# Substitutions in a minibinder against D-aminoacyl-tRNA deacylase

The target was bacterial D-aminoacyl-tRNA deacylase.

Target sequence: MKAVIQTVHDARVTVDNNVVGQIKDGMLIYFGVAKNDEERDVIPFFDKILKMRIFKDENQRMNLNLKSVNGSILLVSQFTLETNIYAGNRPSLDSAAPGEKAKLFYEKAIQYLKDLGYEVSTGVFGAHMMVSYVNDGPETFVLDSRDLFK

Starting binder sequence: GNRIRVEAREVLSAKIDDAEHNYLVFLQVKNGNVALFLLFADGTLVEGSAVNIADDFDEDGEATKIFEIKQEVKVGDEWVDVDLKVRATFKRS

A model of the two together, with the target as the first chain:
């Protein structure tokens, strides 16, 4: 599993010009599932994300985690964002997990985060989503379950 | 304020010679500098050149810019040719 995490303000997801999910302040998480990922790793993966000290304190140092800033989560499922148009006339998602597996992991993550008491907003799984946000001084972080759970 | 919002991004063209991996394409905005990133499933991260967009905003506070990654990248044990173009729209309030 992979995540790209950005600290954001006023983040939203739009599908067909309708806002389907939004948060004020917190984490925007792009969540990707590979075909060989294991379901048992979903919860530990998000536990690592929640512990990350990526929010600035009063001294402008990244010392605070999401809970410390009372931040919200905008969780977006993403398999692939580009197509190989030079190899053919149709988009290909050959390296992505089967849609059923990716949806299962995504739904498990949402439920877990909500059970912990976080405000979780989401996109629409499988939809073409437009993501809009204000970046707050702005680190982008990449997390990979294969590096965490050897 | 002078915060920059990423309003939209659109992949204009993509050639990535790696059919077995997820791709994540995202933008990072820092102090008016914007860089395009490509993340492969094996964890390889490709960073495009940063482009300052501070002077690109019109009177309505909107800017549109094309970002490119064109390079050969080692992904696992293979060399992958990347040719990616992304158009992004920004709003400054």
């Amino acid at each position: 599993m992979k995540a790209v995490i950005q600290t954001v303000h006023d983040a939203r997801v739009t599908v067909d010009n309708n806002v389907v999910g939004q948060i004020k302040d917190g984490m925007l998480i792009y969540f990707g599932v590979a075909k060989n990922d294991e379901e048992r790793d979903v919860i530990p993966f998000f536990d690592k994300i929640l512990k990350m000290r990526i929010f600035k304190d009063e001294n402008q140092r990244m010392n605070l985690n999401l809970k410390s800033v009372n931040g919200s989560i905008l969780l977006v499922s993403q398999f692939t964002l580009e197509t190989n148009i030079y190899a053919g006339n149709r988009p290909s998602l050959d390296s992505a997990a089967p849609g059923e597996k990716a949806k299962l992991f995504y739904e498990k993550a949402i439920q877990y985060l909500k059970d912990l008491g976080y405000e979780v907003s989401t996109g629409v799984f499988g939809a073409h989503m437009m993501v809009s946000y204000v970046n707050d001084g702005p680190e982008t972080f990449v997390l990979d379950s294969r590096d965490l759970f050897k | 304020g002078n915060r920059i919002r990423v309003e939209a991004r659109e992949v204009l063209s993509a050639k990535i010679d790696d059919a077995e991996h997820n791709y994540l394409v995202f933008l990072q905005v820092k102090n008016g500098n914007v860089a395009l990133f490509l993340l492969f499933a094996d964890g390889t991260l490709v960073e495009g050149s940063a482009v300052n967009i501070a002077d690109d905003f019109d009177e309505d506070g909107e800017a549109t810019k094309i970002f490119e990654i064109k390079q050969e990248v080692k992904v696992g044990d293979e060399w992958v040719d990347v040719d990616l173009k992304v158009r992004a729209t920004f709003k400054r309030s």

All structures and binding outcomes below were predicted by computation, with no measurements behind them.

## Round 1: R5I/V6Y/Q28Y/K30F

Introduced into the starting sequence, R5I/V6Y/Q28Y/K30F produced a loss in predicted binding. On the binder's first strand, Arg5 had hydrogen-bonded to target Ser132 and the Asp10 backbone, while binder Val6 had paired backbones with target Tyr133. Isoleucine cannot make side-chain hydrogen bonds, and tyrosine may have crowded the pairing, but the variant could not be placed reliably. The starting design remained the parent sequence.

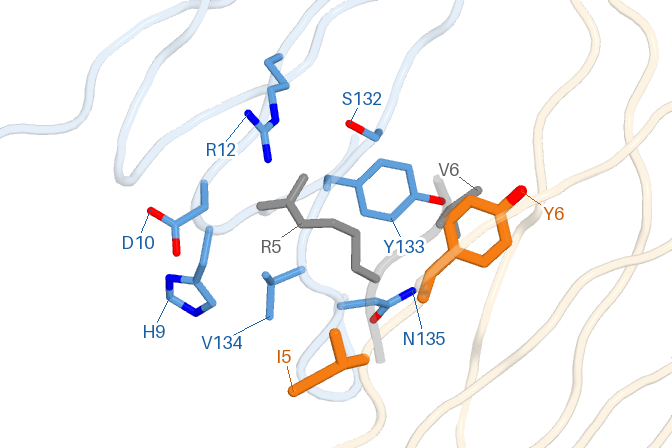
R5I and V6Y near target Asp10, Ser132 and Tyr133, with old side chains in gray, new ones in orange and target residues in blue. The close-ups each come from a single predicted structure, whose polar contacts are dashed; the discussion ignores those that don't recur across predictions.

## Round 2: L12H/F26D/L39Y

The L12H/F26D/L39Y variant's predicted affinity seemed lower than that of the parent sequence. Binder Phe26 had rested against target Val4 and Thr140, and binder Leu39 against target Lys2 and Val142. No dependable complex emerged, though putting a carboxylate where a nonpolar ring had packed was a plausible cost.

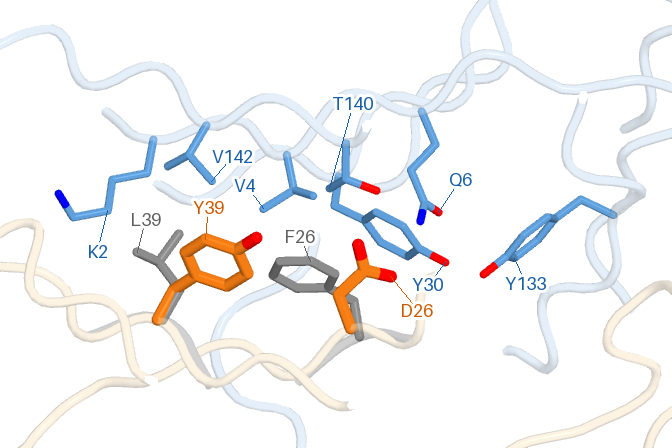
L39Y and F26D, overlaid on the parent pose, near target Lys2, Val4, Thr140 and Val142.

## Round 3: R3K/R5H/L24A

In this model, R3K/R5H/L24A appeared to leave the binder worse at binding the target. Binder Arg3 and Arg5 had both lain against target Val134, and binder Leu24 against target Gln78. All three replacements were shorter and may have fallen out of reach, although the variant's position was uncertain.

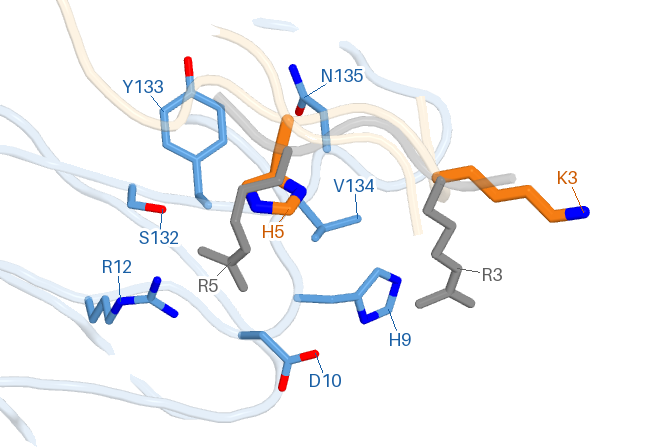
R5H and R3K, overlaid on the parent pose, near target His9, Asp10 and Val134.

## Round 4: E7Q/N22I/L39P/F40A

Relative to the parent sequence, E7Q/N22I/L39P/F40A was predicted to bind worse. Binder Glu7 had formed a salt bridge with target Arg12, and binder Asn22 a hydrogen bond to the target Val33 backbone. The substitutions removed that charge and that amide, and proline may have disrupted the binder's fourth strand. The new contacts could not be established.

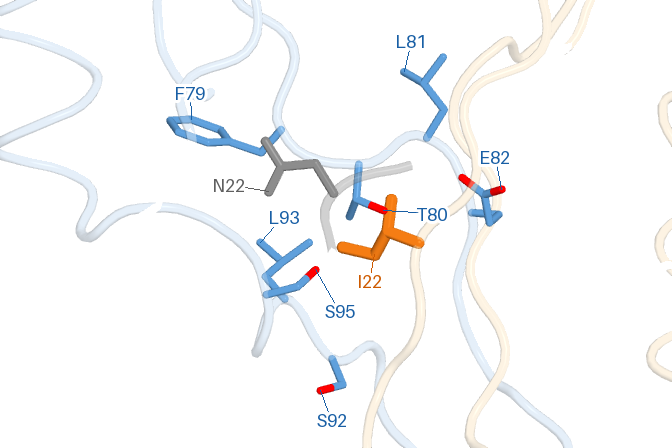
N22I, overlaid on the parent pose, near target Phe79, Leu81 and Ser95.

## Round 5: I16V/N22E/L24F

Introduced into the parent sequence, I16V/N22E/L24F reduced computed binding. Binder Ile16 had made no consistent target contact, so the third-strand changes were likelier causes. Glutamate lacked the hydrogen-bond donor of binder Asn22, and phenylalanine may have fitted poorly where binder Leu24 had met target Gln78. No trustworthy pose was available to check either idea.

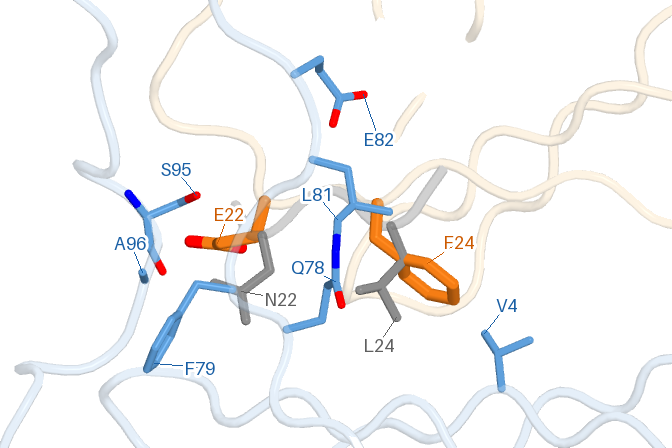
N22E and L24F, overlaid on the parent pose, near target Val4, Gln78 and Phe79.

## Round 6: R5W/L12F/S13I/F26I

The modelled affinity of R5W/L12F/S13I/F26I was apparently below that of the parent sequence. Binder Leu12 and Ser13 had only grazed target Ile85. Losing binder Arg5's hydrogen-bonding group, or the binder Phe26 ring beside target Val4, perhaps mattered more, but the variant's placement was unresolved.

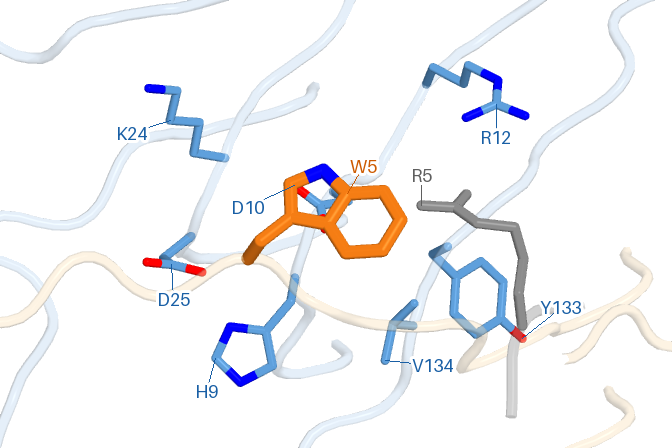
R5W, overlaid on the parent pose, near target Asp10, Arg12 and Val134.

## Round 7: R9P/V25H/F26L/Q28D

In this model, R9P/V25H/F26L/Q28D appeared to leave binding about the same. Binder Asp28 hydrogen-bonded to target Thr140, which glutamine had only brushed, and binder Leu26 met target Val4 and Tyr30. The binder shifted, gaining backbone hydrogen bonds to target Asn135 and Gln78 but losing one to target Lys2, along with a salt bridge to target Lys35. These changes may have cancelled out, and the parent sequence was retained.

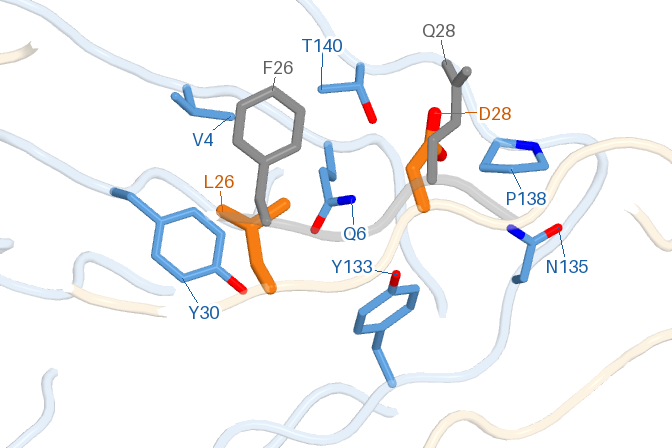
Q28D and F26L near target Val4, Tyr30 and Thr140.

## Round 8: I4V/R5W/V11Y/Q28W

Relative to the parent sequence, I4V/R5W/V11Y/Q28W was expected to bind more weakly. Binder Ile4, Val11 and Gln28 had touched the target only lightly, whereas binder Arg5 had been closely engaged. Replacing that arginine while adding three bulky aromatics may have spoiled the fit; no convincing bound arrangement was found.

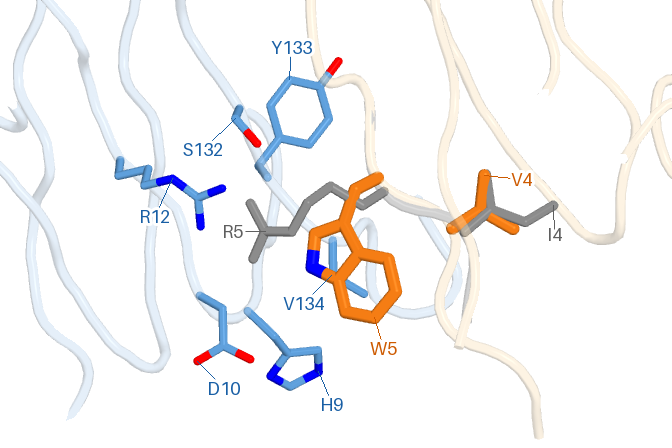
R5W and I4V, overlaid on the parent pose, near target Asp10, Tyr133 and Val134.

## Round 9: R9K/L24I/A41I

Introduced into the parent sequence, R9K/L24I/A41I produced a drop in predicted binding. The backbone of binder Ala41, in a loop, had hydrogen-bonded to target Lys2 and Arg146. A β-branched isoleucine may have been awkward there, or at binder position 24 beside target Gln78, but the complex was too uncertain to tell.

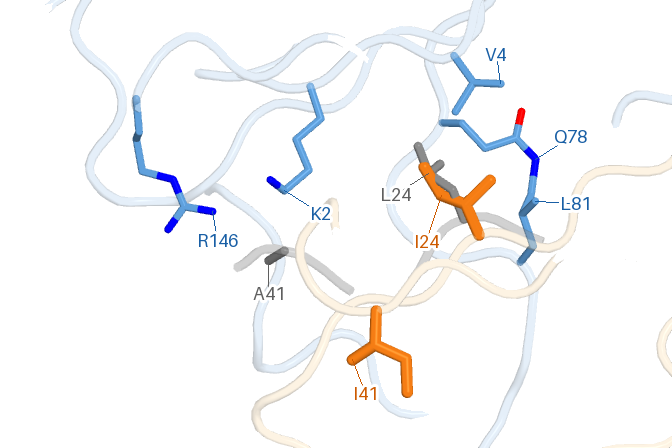
L24I and A41I, overlaid on the parent pose, near target Lys2, Gln78 and Arg146.

## Round 10: A8M/A14Q/A41S/E78R

The A8M/A14Q/A41S/E78R variant's predicted affinity seemed higher than that of the parent sequence. Binder Met8 packed against target Met130, which alanine had scarcely reached, and binder Ser41 made backbone-to-backbone hydrogen bonds with target Val33 and Ala34. Binder Gln14 stayed peripheral, and binder Arg78 had no lasting contact.

As the pose shifted, binder Arg5 gained a salt bridge to target Asp10 and binder Phe26 reached target Tyr30, while the bridge to target Lys35 was lost. Added nonpolar packing and backbone pairing plausibly helped, though no substitution was tested alone. The variant became the parent sequence.

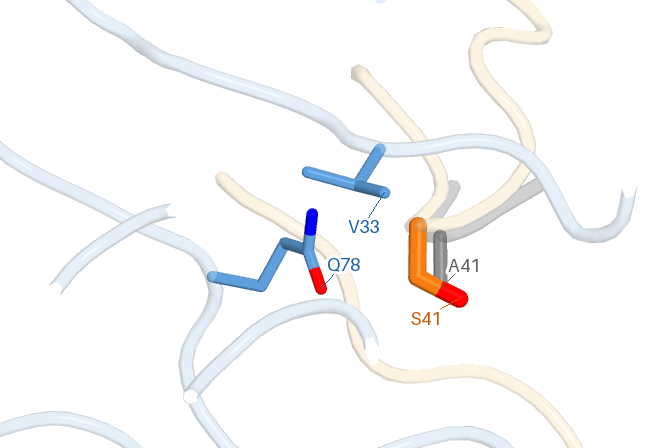
A41S near target Val33 and Gln78, with the previous binder overlaid on the new pose.

## Round 11: E10P/N31F/D42P

In this model, E10P/N31F/D42P appeared to leave the binder far worse at binding. All three sites lay in binder loops with only glancing target contacts, so lost contacts explained little, and the variant had no reliable pose. Proline restricts the backbone and removes its amide hydrogen, which may have distorted the loops near binder Met8 and Ser41.

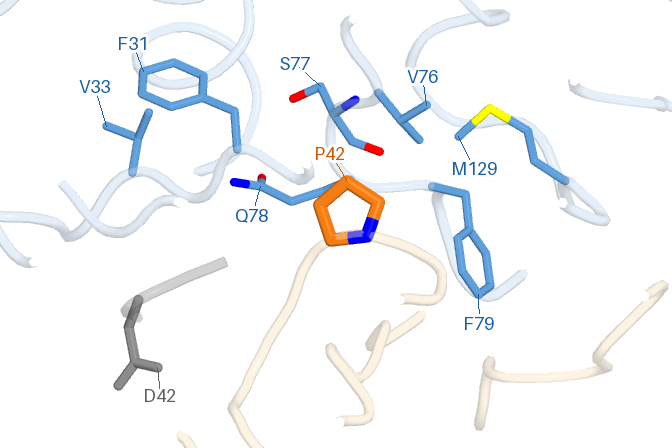
D42P, overlaid on the parent pose, near target Val33, Ser77 and Gln78.

## Round 12: E7M/Q14D/N22M/Y23F

Relative to the parent sequence, E7M/Q14D/N22M/Y23F was computed to bind worse. Binder Met7 kept glutamate's contact with target Ser132. In a shifted pose, binder Met22 lay against target Phe79 and Ala96, whereas asparagine had met target Gln78. Binder Phe23 remained marginal, and binder Asp14 made no steady contact. These changes did not clearly explain the loss.

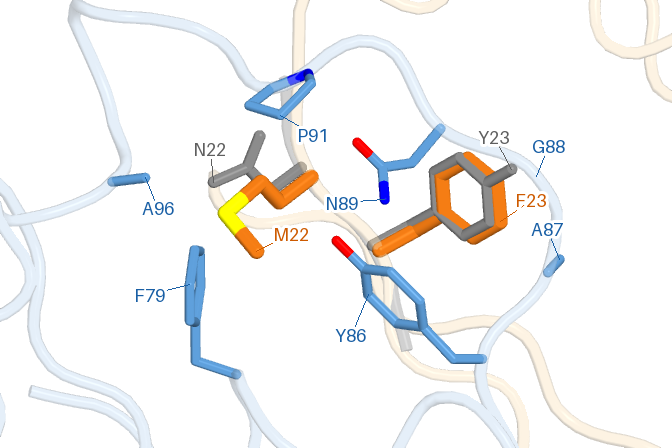
N22M and Y23F near target Phe79, Tyr86 and Ala96, with the previous binder overlaid on the new pose.

## Round 13: Y23I/F26Y/S41I

Introduced into the parent sequence, Y23I/F26Y/S41I produced a large loss in predicted binding. Binder Phe26 had sat against target Val4 and Tyr30, where an added hydroxyl might have lacked room or a partner. Isoleucine may also have disturbed binder position 41's backbone pairing with target Val33 and Ala34. Without a credible pose, neither explanation could be confirmed.

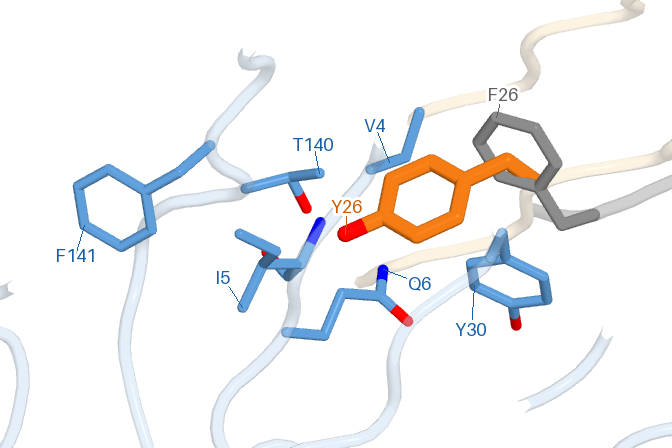
F26Y, overlaid on the parent pose, near target Val4, Tyr30 and Thr140.

## Round 14: R5V/A19Q/L45H

The computed affinity of R5V/A19Q/L45H seemed far lower than that of the parent sequence. Binder Ala19 and Leu45 had made little or no contact, while binder Arg5 had supplied a salt bridge to target Asp10 and a hydrogen bond to target Ser132. Valine could supply neither, making it the leading suspect, although the variant could not be positioned with confidence.

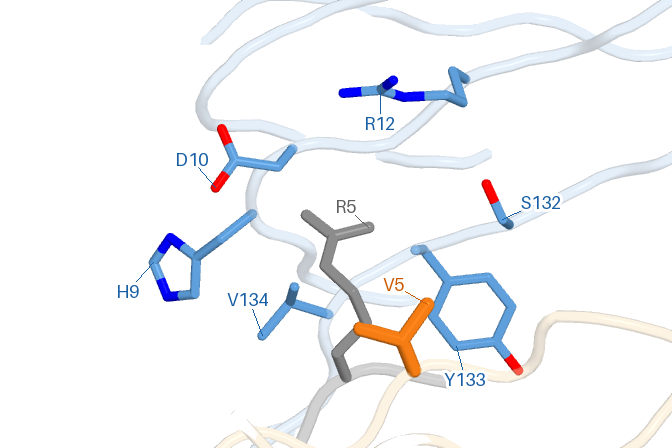
R5V near target Asp10, Arg12 and Ser132.

## Round 15: R9P/E10I/V11T

In this model, R9P/E10I/V11T appeared to leave the binder far better at binding. Binder Glu10, in the loop after the first strand, had only skimmed target Met130. With the pose shifted, binder Ile10 nestled among target Val13, Tyr30, Val76, Met129, Met130 and Val131, and paired backbones with Met129. Binder Pro9 met target Met130, and binder Thr11 met target Gln78.

That largely nonpolar patch probably suited isoleucine much better than a carboxylate. Proline may have shaped the loop, but it had brought no net gain with different partners in round 7, so credit belonged to the set. All three entered the parent sequence.

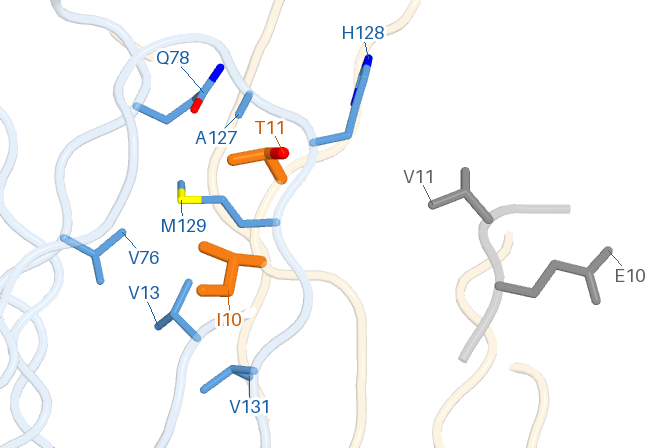
E10I and V11T near target Val13, Val76, Gln78 and Met129, with the previous binder overlaid on the new pose.

## Round 16: D18G/A19E/F26L/D42N

Relative to the parent sequence, D18G/A19E/F26L/D42N was predicted to bind far worse. Binder Phe26 had contacted target Val4, Tyr30 and Thr140, but leucine kept only Val4. Binder Asn42 lost aspartate's hydrogen bond to target Ser95, and the binder moved, giving up a backbone hydrogen bond to target Gln6. Because F26L had been tolerated in round 7, any cost probably depended on the pose or the accompanying substitutions.

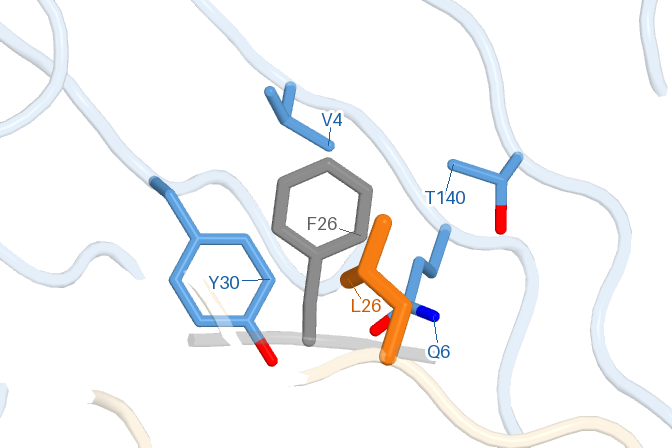
F26L near target Val4, Gln6, Tyr30 and Thr140.

## Round 17: V6I/L27V/Q28E

Introduced into the parent sequence, V6I/L27V/Q28E produced a gain in predicted binding. Binder Ile6 kept the backbone pairing with target Tyr133 and extended its packing to target Asn135. Binder Val27 preserved the backbone hydrogen bond to target Gln6. Binder Glu28 hydrogen-bonded to both backbone and side chain of target Thr140, which glutamine had hardly touched. The extra packing and hydrogen bonds may both have contributed, and all three substitutions were kept.

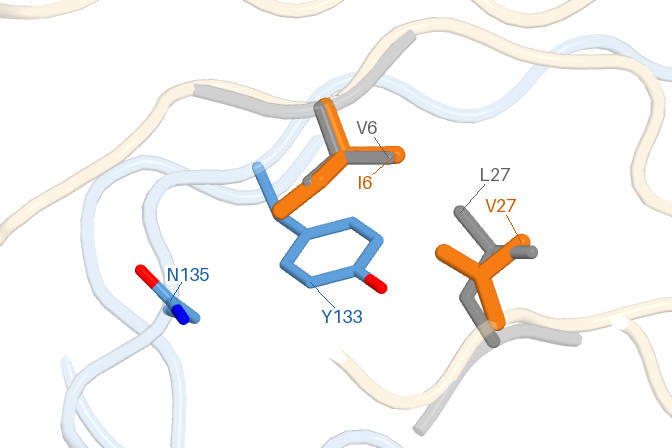
V6I and L27V, with target Tyr133 and Asn135.

## The final design and what the target favors

The round 17 variant was the best overall and was predicted to bind far better than the start. It carried V6I/A8M/R9P/E10I/V11T/A14Q/L27V/Q28E/A41S/E78R.

Final binder sequence: GNRIRIEMPITLSQKIDDAEHNYLVFVEVKNGNVALFLLFSDGTLVEGSAVNIADDFDEDGEATKIFEIKQEVKVGDRWVDVDLKVRATFKRS

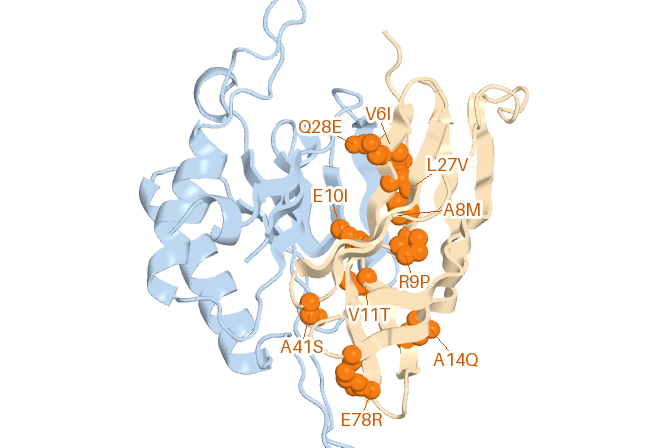
The whole final complex, with the target in pale blue, the binder in pale orange and side chains that differ from the start as orange spheres.

The predictions favored a binder that ran along the target's Met129–Asn135 strand, with binder positions 4, 6, 8 and 10 pairing backbones with target Asn135, Tyr133, Val131 and Met129, respectively. Nonpolar binder residues accompanied the gains here: Ile6, Met8, Pro9 and the extensively packed Ile10. Binder position 5 favored arginine beside target Asp10 and Ser132; every variant replacing it fared worse, though each carried other substitutions.

Elsewhere, the favored design kept binder Leu24, Phe26 and Leu39 as hydrophobic partners for target Tyr30. It offered a hydrogen-bond acceptor, binder Glu28, to target Thr140, and a small residue, binder Ser41, for backbone pairing with target Val33. The predictions disfavored combinations that replaced binder Leu24 or put aspartate or tyrosine at binder position 26, large aromatics at 28, isoleucine at 41, or proline at 10, 39 or 42.